# Fitting a minibinder to an Hpt domain-containing protein

The binder covers a mostly helical surface on its target, an Hpt domain-containing protein from an unclassified Psychrosphaera. Hydrophobic side chains lie among small and polar ones, and an adjoining loop supplies a methionine and an aspartate.

Target sequence: MAIDGISQIDGFDTGLGIKNCMDDESLYLSIVGMYVTQLKQNVIDLQAQFDLSDWESYGKTCHSIKGASASVGAVKIQQESSVLEAAGKNSDELTISDLHNEFLQLLSTTYEALESL

The starting design is a 92-residue minibinder that meets this surface with its third and fourth helices.

Starting sequence: EPETYAEVVAALAEYAREILDDDGEKIAILLEQLLKEEADEEEAEQILASIINIVMNAMRNAKGKKRNDLKIVFSLLRKLIEMLEEAEEEEQ

Structure prediction before any mutation:
Amino acid sequence: MAIDGISQIDGFDTGLGIKNCMDDESLYLSIVGMYVTQLKQNVIDLQAQFDLSDWESYGKTCHSIKGASASVGAVKIQQESSVLEAAGKNSDELTISDLHNEFLQLLSTTYEALESL
Amino acid sequence: EPETYAEVVAALAEYAREILDDDGEKIAILLEQLLKEEADEEEAEQILASIINIVMNAMRNAKGKKRNDLKIVFSLLRKLIEMLEEAEEEEQ
């Protein structure tokens, strides 16, 4: 997995992510690898939470995604997870239902792209 | 100066509790789970990712003295990650 490859993924700011790792590129790559593992589990958890109408847990999972995304510089996922975190906190089922499938598609497409590098 | 895996984990748990209050306790619990070796490699990566997320989030929000204190926690986290990566390489 190379920095240039990650930078080509839509919504990734590797400059920001490396800065968050105190300019340690090796650490950044390790953290991105762990981010892939987290996203796979997040997709599973969000679908289960959505099916159970567990909006509180849904919001908490989105909060976790937001933090991890900020760390690696995944700014698009960070922004979308922030919206869904707020919707979960407010039990805003309509917003979650409108965005849920597209959000999971974004997460899945992203971890698939990272794995292909 | 060499440090053992157990020493790094103990130091990380101690400083996390001291500096991060409730978040530090979450980190310490996750570290205990990681040490028990009941998790497979995928589970261990998820546990470590959770610890990283907490530390990195605290680092972004920290100001002044707390930010400097968190550099110690960050340094220990980096060392833990390095040790775990070395252990994986030896198994392969």
């Amino acid at each position: 997995m190379a920095i240039d490859g990650i930078s080509q993924i839509d919504g990734f700011d590797t400059g920001l992510g490396i800065k968050n790792c105190m300019d340690d590129e090796s650490l950044y790559l390790s953290i991105v690898g762990m981010y892939v593992t987290q996203l796979k589990q997040n997709v599973i958890d969000l679908q289960a939470q959505f099916d159970l109408s567990d909006w509180e847990s849904y919001g908490k999972t989105c909060h976790s995604i937001k933090g991890a995304s900020a760390s690696v510089g995944a700014v698009k996922i960070q922004q979308e997870s922030s919206v869904l975190e707020a919707a979960g906190k407010n039990s805003d089922e309509l917003t979650i239902s409108d965005l849920h499938n597209e959000f999971l598609q974004l997460l899945s497409t992203t971890y698939e792209a990272l794995e292909s590098l | 100066e060499p440090e053992t895996y157990a020493e790094v984990v103990a130091a990380l748990a101690e400083y996390a509790r001291e500096i991060l209050d409730d978040d530090g306790e979450k980190i310490a619990i996750l570290l205990e789970q990681l040490l028990k070796e009941e998790a497979d490699e995928e589970e261990a990566e998820q546990i470590l990712a959770s610890i990283i997320n907490i530390v990195m989030n605290a680092m972004r929000n920290a100001k002044g003295k707390k930010r400097n204190d968190l550099k110690i926690v960050f340094s220990l986290l980096r060392k833990l990650i390095e040790m775990l990566e070395e252990a994986e390489e030896e198994e392969q």

All structures and effects on binding here are computed predictions, not measurements. Each design applies swaps to the working design, meaning the best one so far. Residues belong to the binder unless identified as the target's.

## Design 1

Does E42D/A49E/M56P/R78P help or hurt?

Result: It hurts predicted binding badly. In the starting design, M56 on helix 3 rests against target N20, C21 and S71, while R78 on helix 4 forms a salt bridge with target D24. E42 and A49 only graze the surface. The variant has no reliable placement. Proline lacks the backbone hydrogen that a helix needs, so both helices may be disrupted, though no swap is isolated.

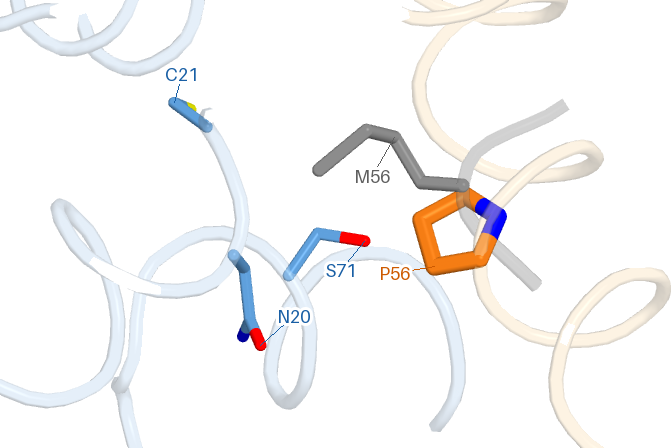
M56P laid onto the earlier pose, with the old side chain gray, the new one orange and target N20, C21 and S71 blue. Dashes in these pictures mark polar contacts in a single prediction; the text counts only contacts that most of the models share.

## Design 2

With A28I/N53V/K65E, would the binder hold the target more firmly?

Result: No, less firmly, by prediction, and its position becomes uncertain. Of these residues, only N53 on helix 3 has a steady contact, against target A68. Valine removes its polar amide and suits helices poorly, which makes it a plausible cause, although the other swaps could act indirectly.

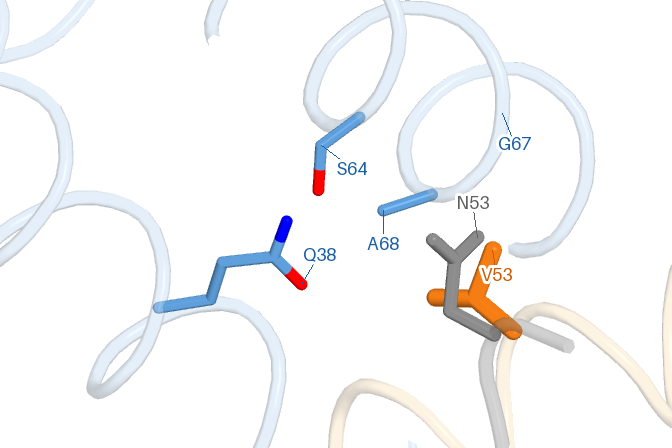
N53V near target Q38, S64, G67 and A68.

## Design 3

How would you rate M56S/R78H: helpful, harmful or neutral?

Result: Very harmful to predicted binding, with no dependable bound arrangement. Serine is probably too short to fill the space M56 occupies beside target N20, C21 and S71. Histidine, shorter than arginine and usually uncharged, is a poor partner for target D24. Either loss could matter, and the starting design stays.

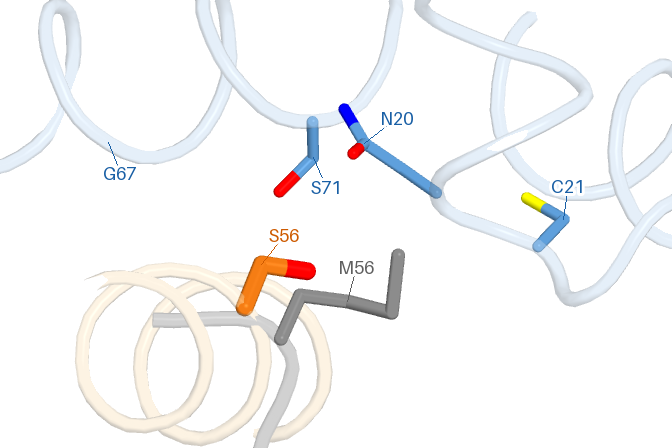
M56S laid onto the earlier pose, beside target N20, C21, G67 and S71.

## Design 4

Is K26E/A49L an upgrade?

Result: Yes, a predicted upgrade. On helix 3, A49 only brushes target M34 and Q38, whereas L49 settles against target Q38 and A68. Leucine probably fills space that alanine leaves empty. Position 26 on helix 2 makes no lasting contact before or after, but its charge reversal could contribute. Both swaps enter the working design.

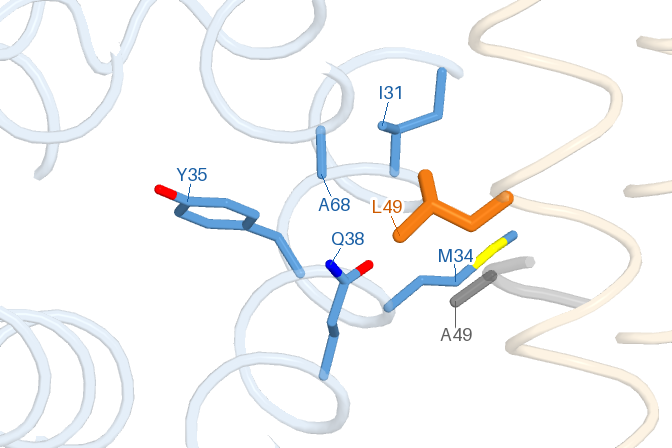
A49L among target I31, M34, Y35, Q38 and A68.

## Design 5

Would M56Q help or hurt the interaction with the target?

Result: It would help, according to the prediction. Q56 still lies against target N20 and S71. It gives up methionine's contact with target C21 but adds hydrogen bonds to the backbone of target N20 and to target S71. Glutamine has a similar reach to methionine, and its amide tip appears better suited to this polar spot. The swap is kept.

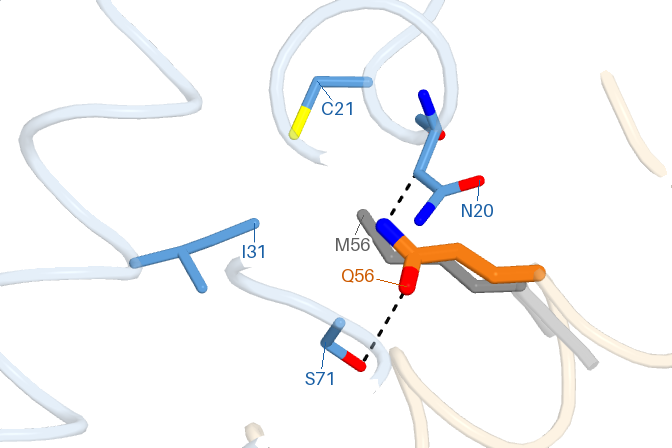
M56Q beside target N20, C21, I31 and S71.

## Design 6

How would you characterise the effect of I52A/Q56A on binding?

Result: Strongly unfavourable: predicted binding suffers, and the binder cannot be placed with confidence. Alanine removes most of the bulk that I52 sets against target I31, along with the amide that bonds Q56 to target N20 and S71. Trimming neighbouring turns of helix 3 probably leaves too little surface engaged.

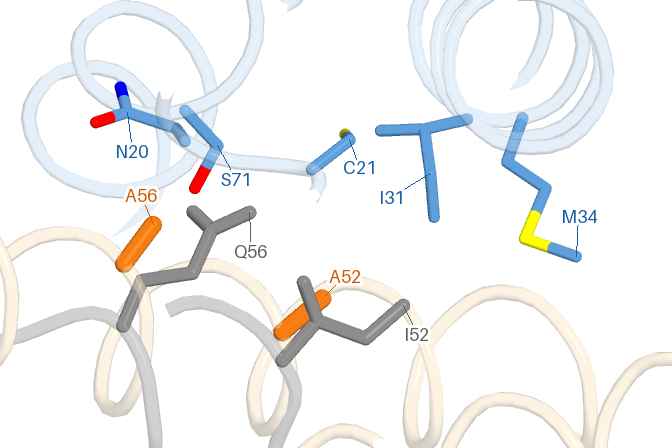
I52A and Q56A with target N20, C21, I31, M34 and S71.

## Design 7

Does E45K/F74L/R78I/I81F help or hurt?

Result: It hurts predicted binding. The binder shifts, and helix 4 finds different partners: L74 meets target L27 and I31, I78 meets target L27, S30 and M34, and F81 spans target M34, T37 and Q38. K45 lies against target Q38.

The salt bridge to target D24 disappears, as do hydrogen bonds to the target's T37, S30 and N20 backbone. The new hydrophobic contacts apparently fail to make up for these polar ones, which may help set the binder's position.

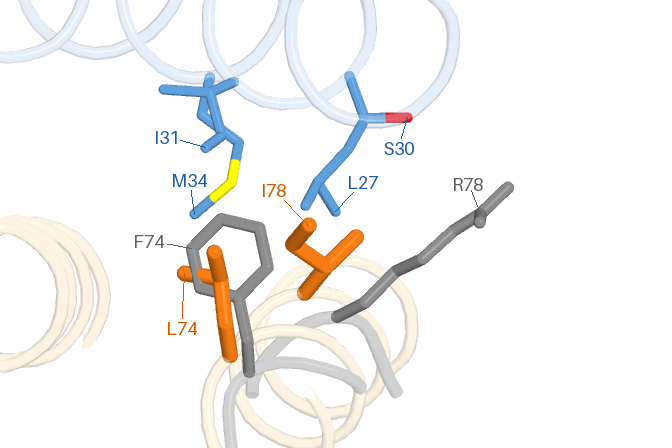
F74L and R78I near target L27, S30, I31 and M34, with the old binder laid onto the new pose.

## Design 8

Would I52A/N53T/Q56A give the binder a firmer hold?

Result: No, the predicted hold is weaker. A52, T53 and A56 still touch target I31, G67 and N20, respectively. However, the hydrogen bonds that N53 makes in the working design, to the target's G67 backbone and S71, are gone. So are those from Q56, and the bond from R60 to target N20. Touching this patch seems a poor substitute for bonding to it.

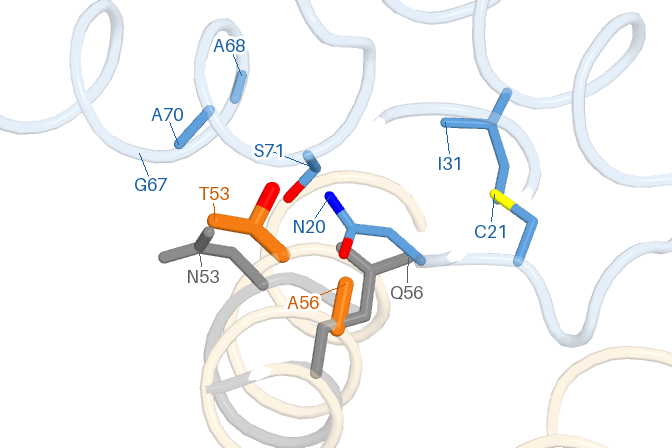
N53T and Q56A facing target N20, G67, A68 and S71.

## Design 9

Is E85L helpful, harmful or neutral?

Result: Helpful to predicted binding. E85 on helix 4 hydrogen-bonds to target S30, while L85 only skims target S30 and M34, so the contacts do not readily explain the gain. One possibility is that an uncharged, helix-favouring residue sits more comfortably near the target's methionine. L85 joins the working design.

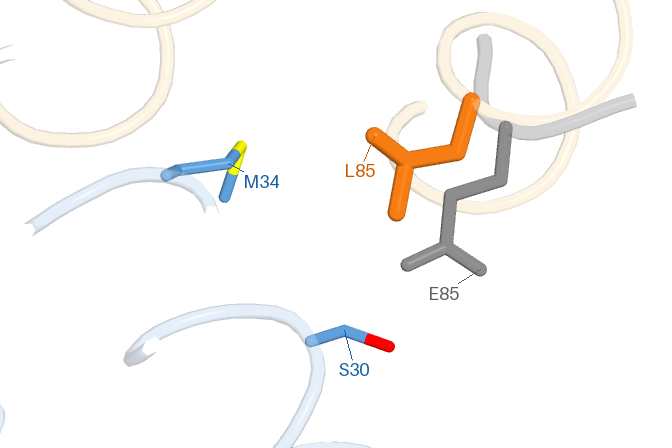
E85L beside target S30 and M34.

## Design 10

Does E42D/E45W/Q56Y/F74L count as an upgrade?

Result: No, it is a large predicted downgrade, with no trustworthy pose. Bulky rings replace E45, which hydrogen-bonds to target T37, and Q56, which bonds to target N20 and S71. Meanwhile, smaller residues replace E42 against target T37 and F74 against target C21, M22 and L27. The rings may crowd the interface, but the four effects cannot be separated.

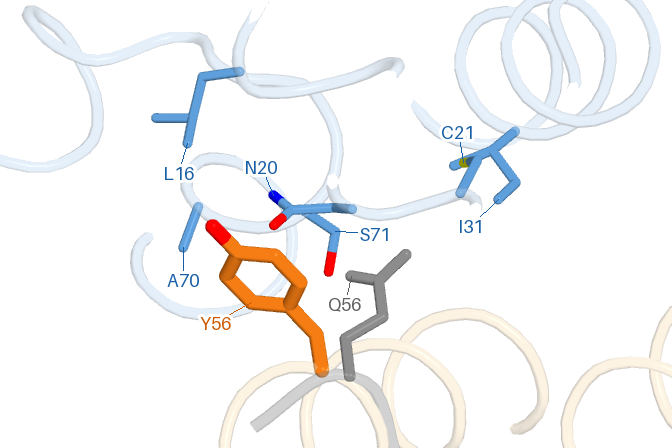
Q56Y laid onto the earlier pose, near target N20, C21, A70 and S71.

## Design 11

Would I52A/Q56T/F74Y/R78Q help or hurt the interaction?

Result: It is predicted to hurt greatly. No convincing complex emerges, so explanations rest on the old contacts. Alanine offers less to target I31, threonine may fall short of target N20 and S71, and glutamine cannot form a salt bridge with target D24. Tyrosine also brings a hydroxyl toward the target's nonpolar C21, M22 and L27.

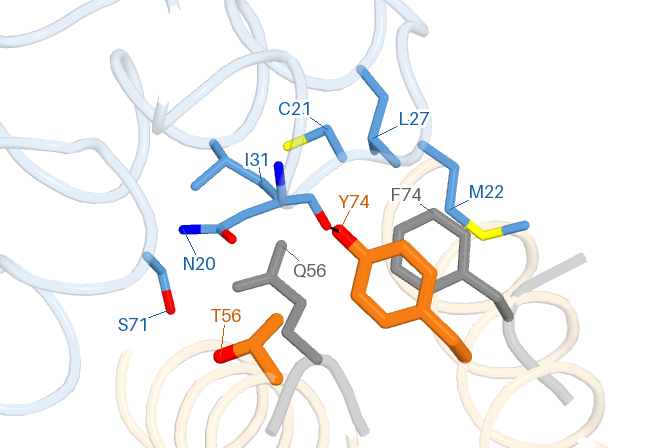
F74Y and Q56T with target N20, C21, M22, L27 and S71.

## Design 12

What effect does A10N/E45K/A62N/R78K have on binding?

Result: A favourable one: predicted binding improves. K78 preserves the salt bridge with target D24 and also leans on target L27, which suits lysine's charged tip and hydrocarbon stem. K45 touches target M34 and T37 without glutamate's hydrogen bond, and F74 gains contact with target I31. N10 on helix 1 and N62 in a loop have no steady partner on the target. All four swaps carry forward and share the credit.

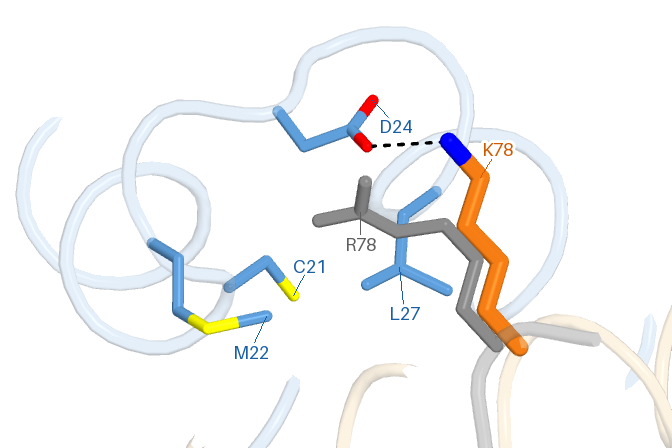
R78K near target C21, M22, D24 and L27.

## Design 13

Does E42D/Q46I/F74L help or hurt?

Result: It helps predicted binding. On helix 3, D42 stays against target T37, and I46 keeps glutamine's contact with target Q38 while adding target Q41. L74 retains target L27 but gives up target C21, M22 and I31. Nearby, L49 takes over from I52 against target I31, K78 adds packing against target D24, and Q56 stops packing against target S71 while still bonding to it.

Better packing around I46 and L49 may outweigh the lost ring contacts, though no swap is tested alone. The working design takes all three.

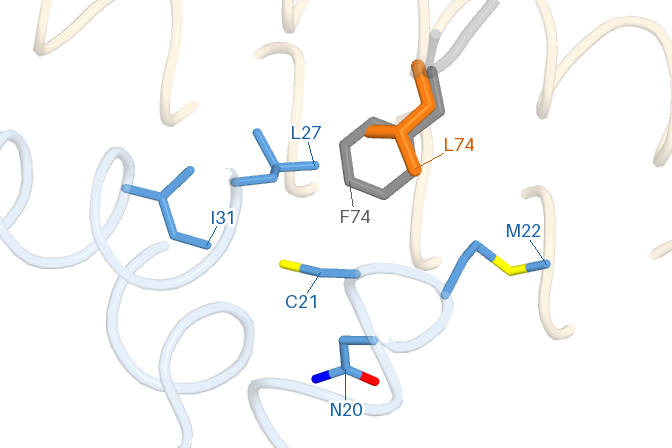
F74L beside target C21, M22, L27 and I31.

## Design 14

With I81Q, would the binder grip the target more firmly?

Result: No, far less firmly, by prediction, and its placement is unresolved. I81 on helix 4 sits against target M34, as do K45, L48 and L49 from helix 3. A polar amide probably disturbs this largely hydrophobic cluster. Glutamine suits position 56, where it has hydrogen-bond partners, but methionine offers it little.

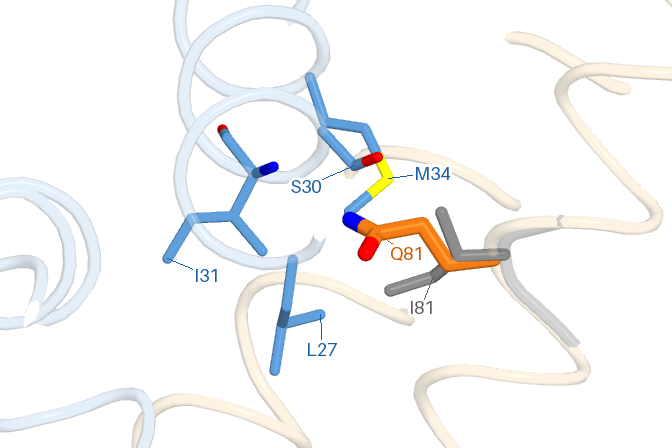
I81Q laid onto the earlier pose, near target L27, S30, I31 and M34.

## Design 15

How does N53V/L85E rate: helpful, harmful or neutral?

Result: Very harmful to modelled binding. The binder moves, and neither V53 nor E85 keeps a steady contact. Valine's side chain cannot reproduce the hydrogen bonds from N53 to the target's G67 backbone and S71, while L85E reverses an earlier gain. Both may contribute.

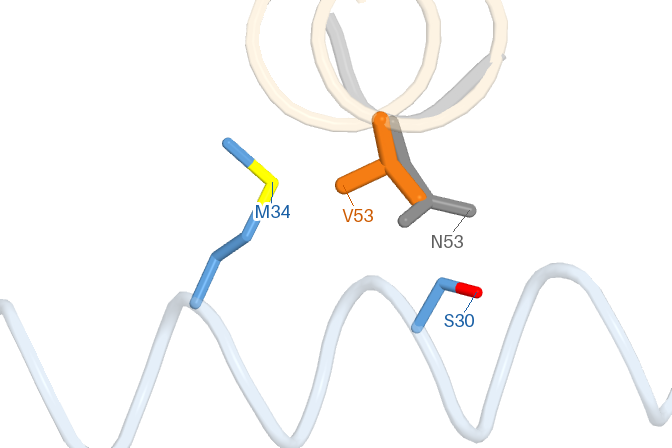
N53V with target S30 and M34, the old binder laid onto the new pose.

## Design 16

Is A28I/N53T/Q56A/L70Y an upgrade?

Result: No, a large predicted downgrade. T53 still touches target G67 and bonds to target S71, but loses the backbone hydrogen bond. A56 touches target N20 with none of glutamine's hydrogen bonds. Packing rearranges too: L49 trades target I31 for target A68, I52 regains target I31, L74 reaches target C21, and K78 packs less against target D24. Positions 28 and 70 make no regular target contact, so the lost hydrogen bonds are the most visible likely cause.

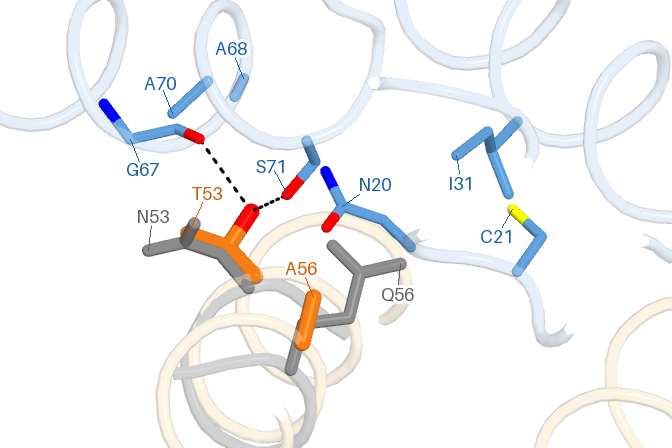
N53T and Q56A near target N20, C21, G67 and S71.

## Design 17

Would N53T/Q56A alone help or hurt the interaction?

Result: It would hurt predicted binding. The same hydrogen bonds vanish as in design 16, and L49, I52 and L74 rearrange in the same way, although K78 keeps its packing against target D24. The smaller setback suggests that A28I, L70Y or both add a cost, perhaps within the binder's own fold. The working design is unchanged.

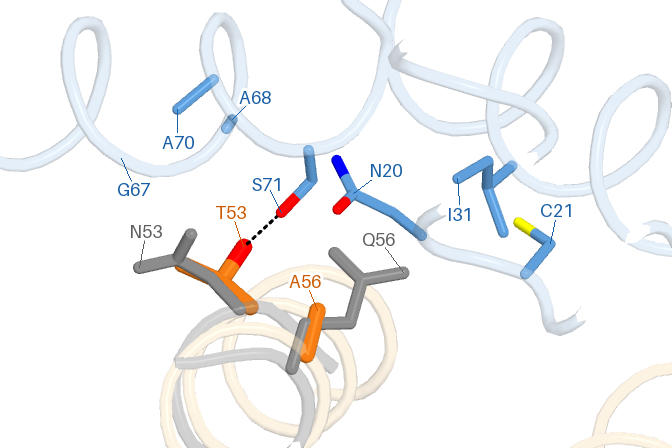
N53T and Q56A beside target N20, I31, G67, A68 and S71.

## What this target wants

The best overall is design 13, which accumulates the swaps from designs 4, 5, 9, 12 and 13 and is predicted to bind far better than the start, with a confidently modelled interface.

Final sequence: EPETYAEVVNALAEYAREILDDDGEEIAILLEQLLKEEADEDEAKIILLSIINIVQNAMRNNKGKKRNDLKIVLSLLKKLIEMLLEAEEEEQ

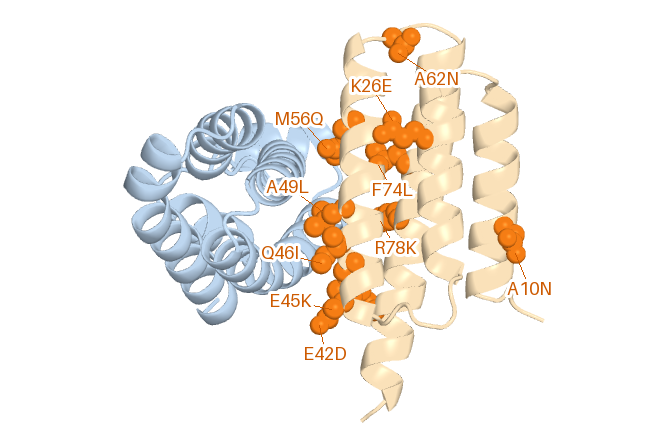
The final complex, with the target pale blue, the binder pale orange and side chains that differ from the start as orange spheres.

Around target I31, M34, Y35 and Q38, the predictions favour aliphatic side chains, supplied by I46, L48, L49 and I81. The clearest evidence is at position 81, where glutamine alone causes a large predicted loss. At the edge of this patch, position 85 does better with leucine than glutamate.

At target N20, G67 and S71, they favour hydrogen-bonding amides, N53 and Q56, supported by R60. Glutamine improves on methionine at 56, and every design with another replacement at 53 or 56 falls behind, though always with several swaps at once.

Near the target's loop, they favour lysine or arginine at 78 to pair with target D24, while M59 and K71 cover target M22. Position 74 faces target L27 and accepts phenylalanine or, with suitable accompanying swaps, leucine.

The predictions argue against proline in the contacting helices, small or aromatic residues at 56, a polar residue at 81, and giving up the amide at 53 or the positive charge at 78.